Designing a minibinder against a bacterial toxin 50 domain

The target is a bacterial toxin 50 domain-containing protein from Eubacteriales, possibly just one domain of it. Its site combines a helical surface, both charged and hydrophobic, with neighbouring loops.

Target sequence: MGGLSSAAFYGAGRAVEAVKSSVRSDRESKLQEVFDLADSYTLSDDTFNNHILDRHGPNSTYRNKSHFDVDFDIRKGIDSTLRGDNFVVGPNTAGREGYIFEQTFISPIGTNSKGKPLYTLKAIINELGDVITAFPKK

Starting binder, 90 residues: QLSRLAARDRLRLVNADITLEELIANGGTIEVDGRTYRLRYDPSLFSDDSTRLRFYERRDKLFVLVGDDWYRVKPDGTFSFIMSGPPDDQ

Computed backbone of the complex, before any changes:
């Protein structure tokens, strides 16, 4: 079943794959481009320390924002979220910024402003693959 | 940490040019790698009779392009909007 289909496709597929690539590349490459950006994301030390930790770190003084737990490895969490098929939605004309990725963890990763546990990491990358923020959410 | 894009990290076309009529005729199902997926799509996603669906697979997840719009096909068969692609400029 899969082996036969794969073999037939593979054996005849080089020319077909080339033709499909040349005809459909713009639409197909857009989603693939988002996956490529997320797999090769950039998280600068400036963004991590002076934006993410400053607002959402365990020692943040922002009372109205969620905070990561002190024991949660934020960099590893962002990495698994961006590289792990967690794409939710891209930008729209209504002002939603960037490509949004979300991963729900089995254990809590942080707390909301009222101290309740949160399990979902949201990470956002721009069209260049730069992480612009990440935080725990409901 | 240079790019390590394996072939399985690419979107793979697994079923193409399916019309609403064909999907209804197939009982709302598609087959990917010997697995049958029962789709729970909203028929209003089809703007006209010529709307065609293209299904892609990446890392064991199913995606569908409906006109200019990309959706994740969730395990329960529903379509969750993820993004629009650019129009096909031919």
């Amino acid at each position: 079943m899969g082996g036969l289909s794969s073999a037939a496709f593979y054996g005849a597929g080089r020319a077909v794959e080339a033709v499909k690539s040349s005809v459909r590349s713009d639409r197909e490459s857009k989603l693939q481009e988002v996956f490529d950006l997320a797999d090769s994301y950039t998280l600068s030390d400036d963004t991590f320390n002076n934006h993410i930790l400053d607002r959402h770190g365990p020692n943040s003084t922002y009372r109205n924002k969620s905070h990561f737990d002190v024991d949660f490895d934020i960099r590893k969490g962002i990495d698994s979220t961006l590289r792990g098929d967690n794409f939710v939605v891209g930008p729209n004309t209504a002002g939603r910024e960037g490509y949004i990725f979300e991963q729900t963890f089995i254990s809590p990763i942080g707390t909301n402003s009222k101290g309740k546990p949160l399990y979902t990491l949201k990470a956002i990358i721009n069209e260049l693959g730069d992480v612009i923020t990440a935080f725990p959410k409901k | 940490q240079l790019s390590r894009l394996a072939a399985r990290d690419r979107l793979r076309l697994v079923n193409a040019d399916i019309t609403l009529e064909e999907l209804i005729a197939n009982g709302g199902t598609i087959e990917v790698d010997g697995r049958t997926y029962r789709l729970r799509y909203d028929p209003s996603l089809f703007s006209d009779d010529s709307t065609r669906l293209r299904f892609y697979e990446r890392r064991d997840k199913l995606f569908v392009l409906v006109g200019d719009d990309w959706y994740r096909v969730k395990p329960d068969g529903t379509f969750s909007f993820i993004m629009s692609g650019p129009p096909d400029d031919q």

All structures and outcomes here come from computation, not measurement. Each step mutates the current lead, initially the starting binder, and is judged against it.

Are D9H and F63L likely to reinforce the interaction? The binder's D9, in its first helix, makes a backbone hydrogen bond to target Q32 and lies near the like-charged D39, while strand residue F63 rests on target L31 and F35. No, binding is predicted to be badly undermined. No reliable pose emerges. Leucine may cover that hydrophobic patch poorly, though histidine could share the blame.

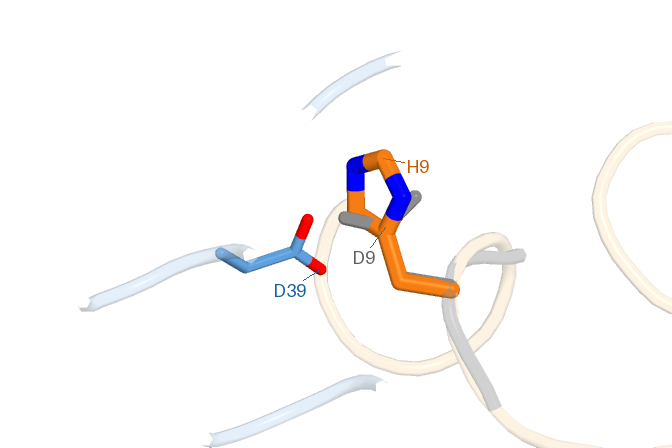
D9H near target D39, overlaid on the earlier pose, with old side chains gray, new ones orange and target residues blue. Only one of the repeated predictions is pictured each time, with dashes for its possible hydrogen bonds; the text counts only contacts that most of the models share.

What would you expect from D9N with I82L? The binder's D9 sits beside target D39, and strand residue I82 touches target L31, F87 and V88 while pairing backbones with G90. Expect stronger binding, probably, so this becomes the current lead. Both backbone links survive, L82 lets go of V88, and the pose shifts, costing binder R58 and R59 their salt bridges to target D39. Removing charge repulsion at position 9 plausibly helps, but neither mutation is tested alone.

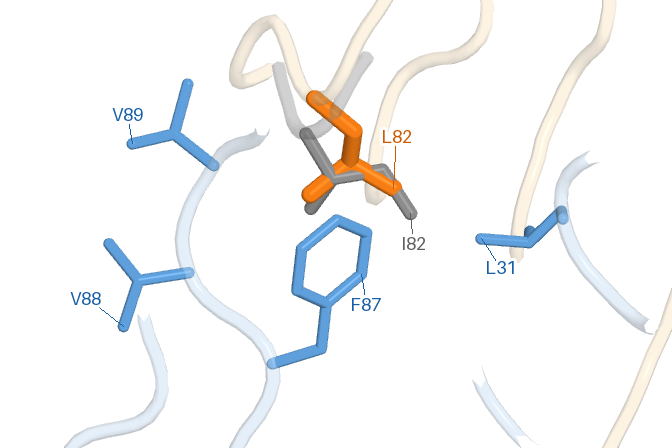
I82L beside target L31, F87, V88 and V89.

Is complex formation favoured or disfavoured by N9Q and Y56E? The binder's N9 bonds to target Q32, and strand residue Y56 leans on and hydrogen-bonds to target E28. Strongly disfavoured, in the prediction. The binder finds no dependable placement, perhaps because glutamate would face another negative charge at E28.

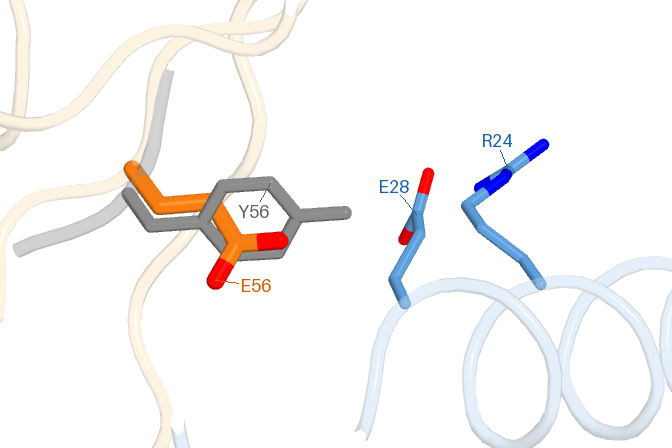
Y56E overlaid on the earlier pose, with target R24 and E28.

Is the variant with L11Y and L82Y predicted to bind worse? The binder's loop residue L11 nestles against target L31, Q32 and F35, with a backbone bond to Q32, and L82 contacts target L31 and F87. Yes, far worse, as modelled. The pose is uncertain, and either tyrosine may be too bulky for a space that suits leucine.

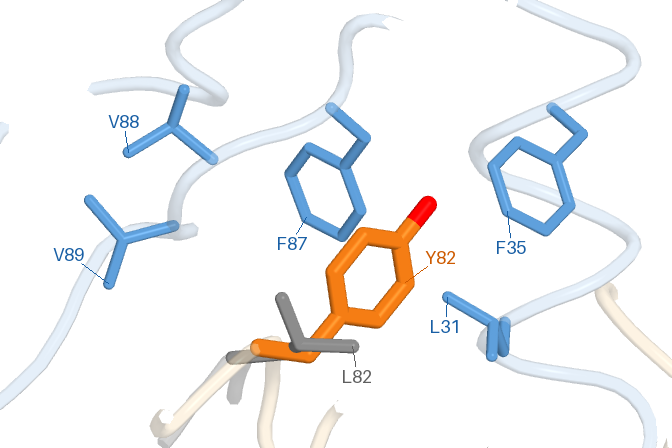
L82Y overlaid on the earlier pose, among target L31, F35, F87, V88 and V89.

Would R54K and M83E disrupt predicted binding? On the binder's strands, R54 forms a salt bridge with target E28 close to the like-charged R24, and M83 lies among target K30, L31, V34 and F87. Yes, severe disruption is predicted. No convincing complex forms. Lysine preserves the charge, so the likelier culprit is glutamate in a largely greasy pocket.

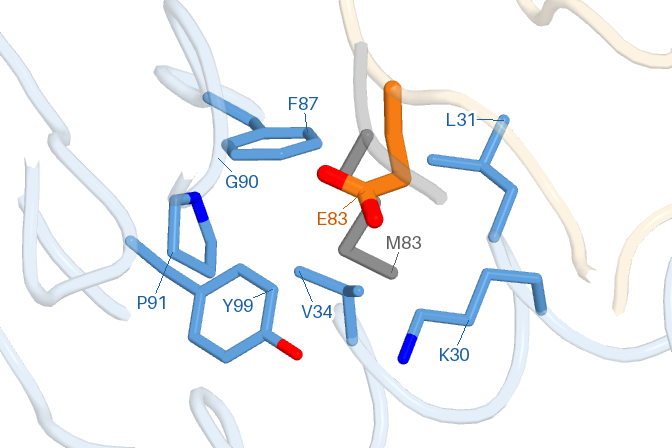
M83E with target K30, L31, V34, F87, G90, P91 and Y99.

Is the interaction likely to be strengthened by R54K and Y56K? Both original binder residues engage target E28, one by salt bridge and one by hydrogen bond. No, it is predicted to weaken. In a shifted pose, K54 retains the salt bridge, but K56 moves to target L31 and binder L82 loses that contact. Giving up the tyrosine's hold on E28 may be the cost.

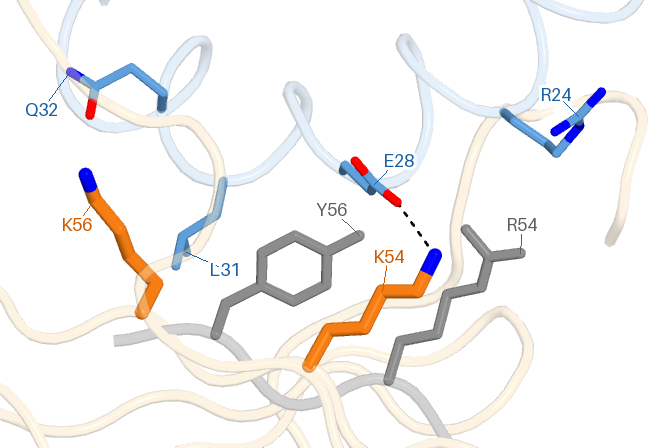
R54K and Y56K with target R24, E28, L31 and Q32.

What should happen with L11V and R59W? The binder's L11 covers target L31, Q32 and F35, while loop residue R59 pairs with target D85 and hydrogen-bonds to the R83 backbone. Expect much weaker binding. With no trustworthy pose, the reasons are guesses: valine has less reach, and tryptophan cannot form a salt bridge.

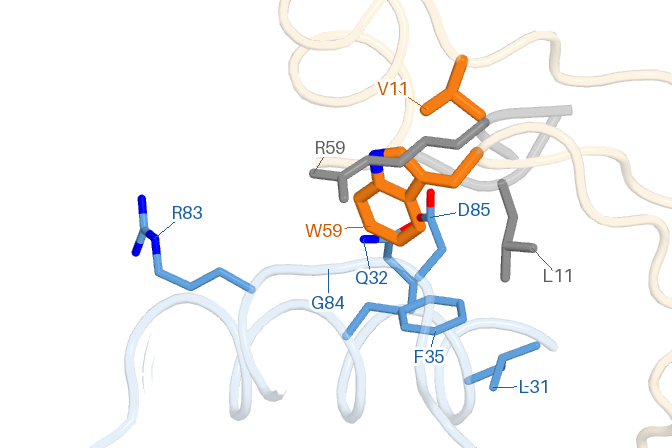
L11V and R59W overlaid on the earlier pose, with target L31, Q32, F35, R83, G84 and D85.

Do Y56L and L82Y favour the complex or disfavour it? The binder's Y56 hydrogen-bonds to target E28, and L82 sits against target L31 and F87. They are predicted to disfavour it heavily. The model cannot place the binder with confidence. Leucine has no hydroxyl to offer E28, and tyrosine at 82 may again crowd its neighbours.

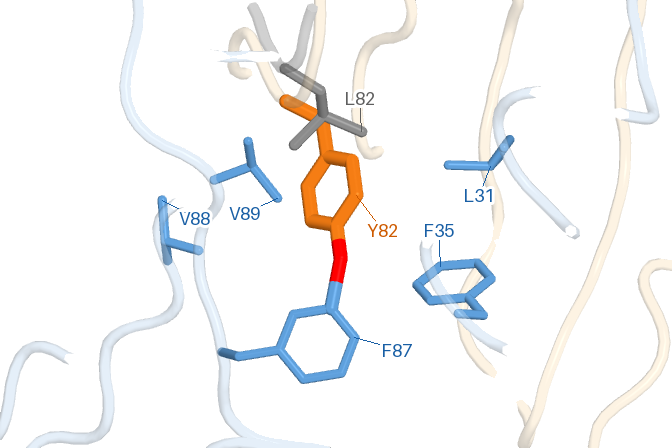
L82Y with target L31, F35, F87, V88 and V89.

Is a variant carrying N9H and R59Y expected to bind worse? The binder's N9 bonds through its backbone to target Q32, and R59 holds target D85 and the R83 backbone. Yes, the prediction is worse. The pose moves, H9 only grazes target Q32 and D39, and Y59 touches D85 with no salt bridge or bond to R83. These losses probably outweigh a new hydrogen bond from binder K61 to the target's D85 backbone.

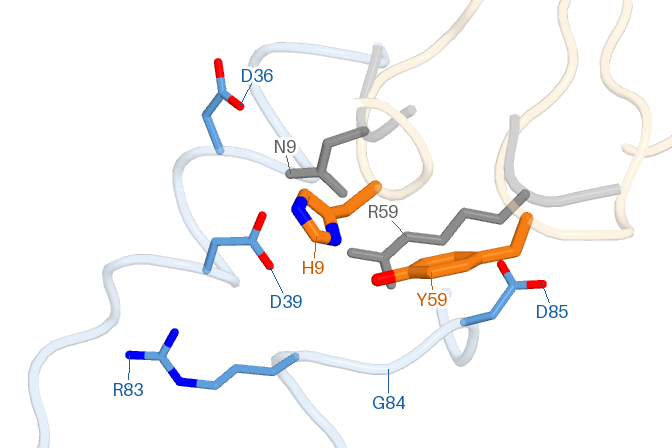
R59Y and N9H with target D36, D39, R83, G84 and D85.

Would R54S and W70A disturb modelled binding? The binder's R54 pairs with target E28, and strand residue W70 lies over target E28 and L31. Yes, computed binding weakens. S54 hydrogen-bonds to target R24 instead, and A70 scarcely reaches L31. As the binder shifts, it gains contacts with target D36 and D39 but loosens its grip on F35 and D85. The small side chains seem to leave too much surface uncovered.

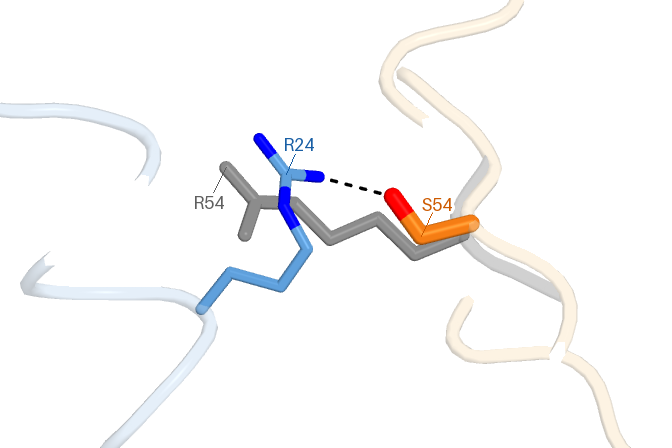
R54S near target R24, with the old binder overlaid on the new pose.

Are R58Y and L82F likely to reinforce the interaction? The binder's strand residue R58 lies against target F35 and forms a salt bridge with D85, while L82 meets target L31 and F87. No, they are predicted to undermine it greatly. No credible pose remains. The pair removes a charge partner for D85 and puts another ring at 82, and either could be responsible.

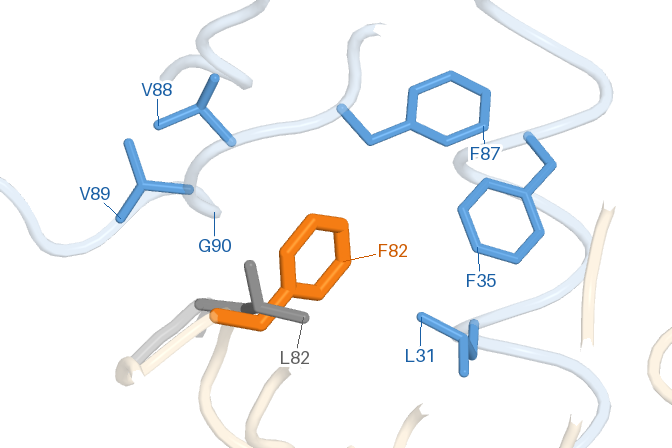
L82F among target L31, F35, F87, V88, V89 and G90.

What would you expect from G67R and G85V? Both are binder loop glycines: G67 has no lasting target contact, and G85 just brushes target K30. Expect stronger binding, probably, and the pair is carried forward. V85 settles against target R27 and K30, while R67 only skims R27. In the adjusted pose, binder F81 gains target V89, though binder P86 leaves K30 and D88 loses its salt bridge to R27. Valine may help by covering the hydrocarbon stems of those basic side chains.

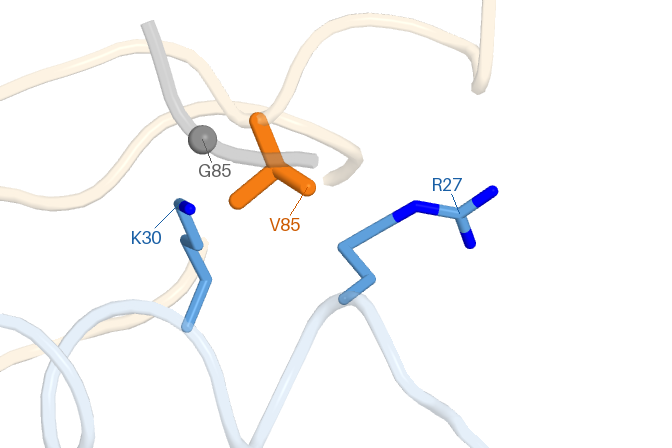
G85V beside target R27 and K30.

Is complex formation helped or hindered by I18L and R67W? The binder's I18, on its first strand, makes no regular target contact, and R67 hardly touches target R27. Helped, the model predicts, making this the current lead. L18 stays clear of the target, while W67 makes a backbone hydrogen bond to R27. The binder's tail, residues 88 to 90, gains backbone bonds to target T93 and R96. Removing a positive charge near R27 may contribute, but these contacts do not reveal why the tail engages.

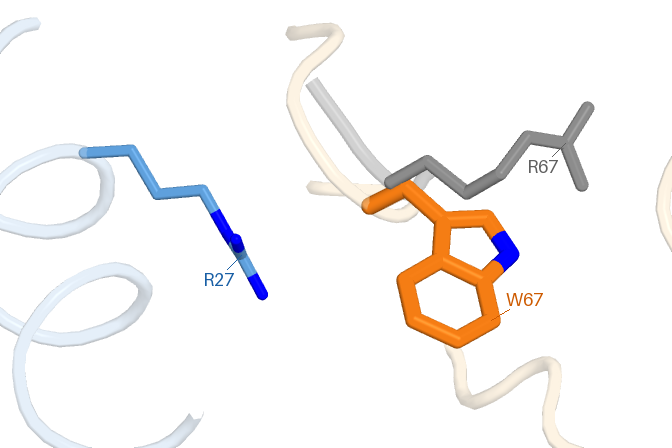
R67W beside target R27.

Is the variant with R58N and K61Y predicted to bind worse? The binder's R58 spans target F35 and D85, and strand residue K61 also touches D85. Yes, much worse by prediction. Its placement is unreliable, plausibly because two positive charges disappear from around that aspartate.

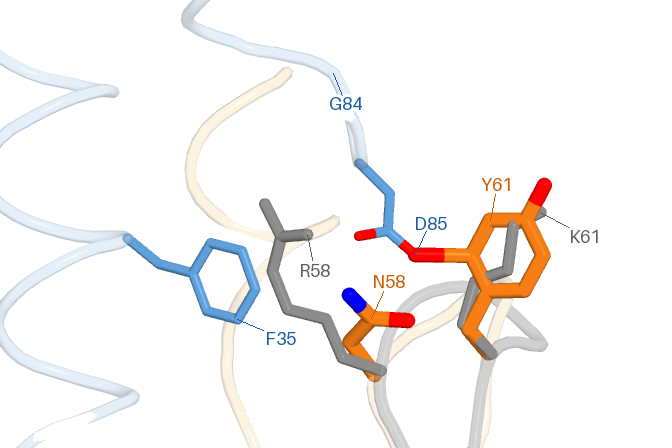
R58N and K61Y with target F35, G84 and D85.

Would R58E and D89N disrupt computed binding? The binder's R58 pairs with target D85, and tail residue D89 makes a backbone bond to target T93. Yes, modelled binding suffers badly. No firm pose is found. Asparagine could keep a backbone bond, so suspicion falls on the charge reversal facing D85.

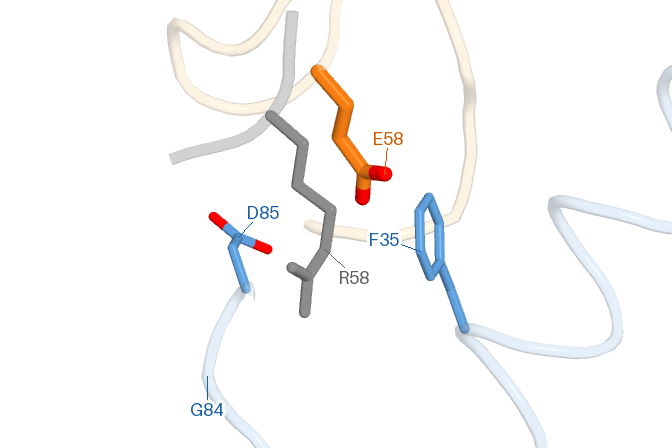
R58E with target F35, G84 and D85.

Are R10H and D17L likely to strengthen the interaction? The binder's loop residue R10 lightly touches target Q32, and strand residue D17 has no consistent target contact. No, it is predicted to be far weaker. H10 rests on Q32 and L17 reaches target F9, but the pose shifts. Binder R54 loses its salt bridge to target E28 and nears the like-charged R27, and W67 loses its bond to R27. The new contacts may draw the binder away from a better fit.

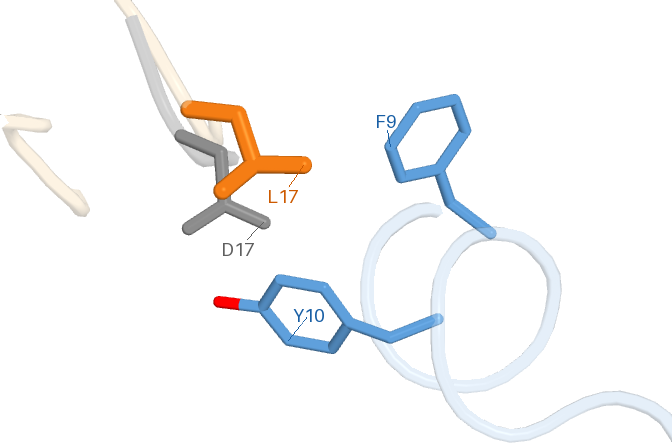
D17L near target F9 and Y10, with the old binder overlaid on the new pose.

The best design overall carries D9N, I18L, G67W, I82L and G85V. It is predicted to bind far better than the start, with a confidently modelled interface.

Final binder: QLSRLAARNRLRLVNADLTLEELIANGGTIEVDGRTYRLRYDPSLFSDDSTRLRFYERRDKLFVLVWDDWYRVKPDGTFSFLMSVPPDDQ

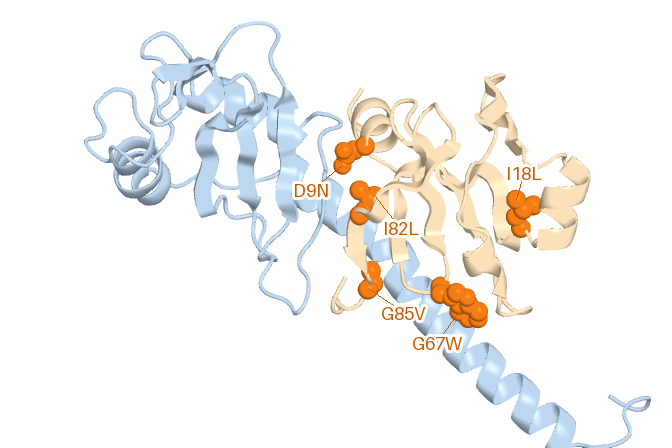
The final complex, with the target pale blue, the binder pale orange and side chains that differ from the start as orange spheres.

So what does this target want? Since mutations come in pairs, preferences at single positions remain inferences. The predictions favour hydrophobic cover for target L31, V34, F35 and F87, supplied by binder L11, F63, W70, L82 and M83, with L82 also pairing backbones with target G90. Around that core, they favour binder R58, R59 and K61 at target D85, and binder R54 with Y56 on the E28 side. At the edges, they favour neutral N9 near target D36 and D39, V85 and W67 beside target R27, and a tail whose backbone meets target T93 and R96. They argue against aromatic rings at binder position 82, shrinking the core side chains, acids at 56, 58 or 83, and giving up the arginines that face target D85.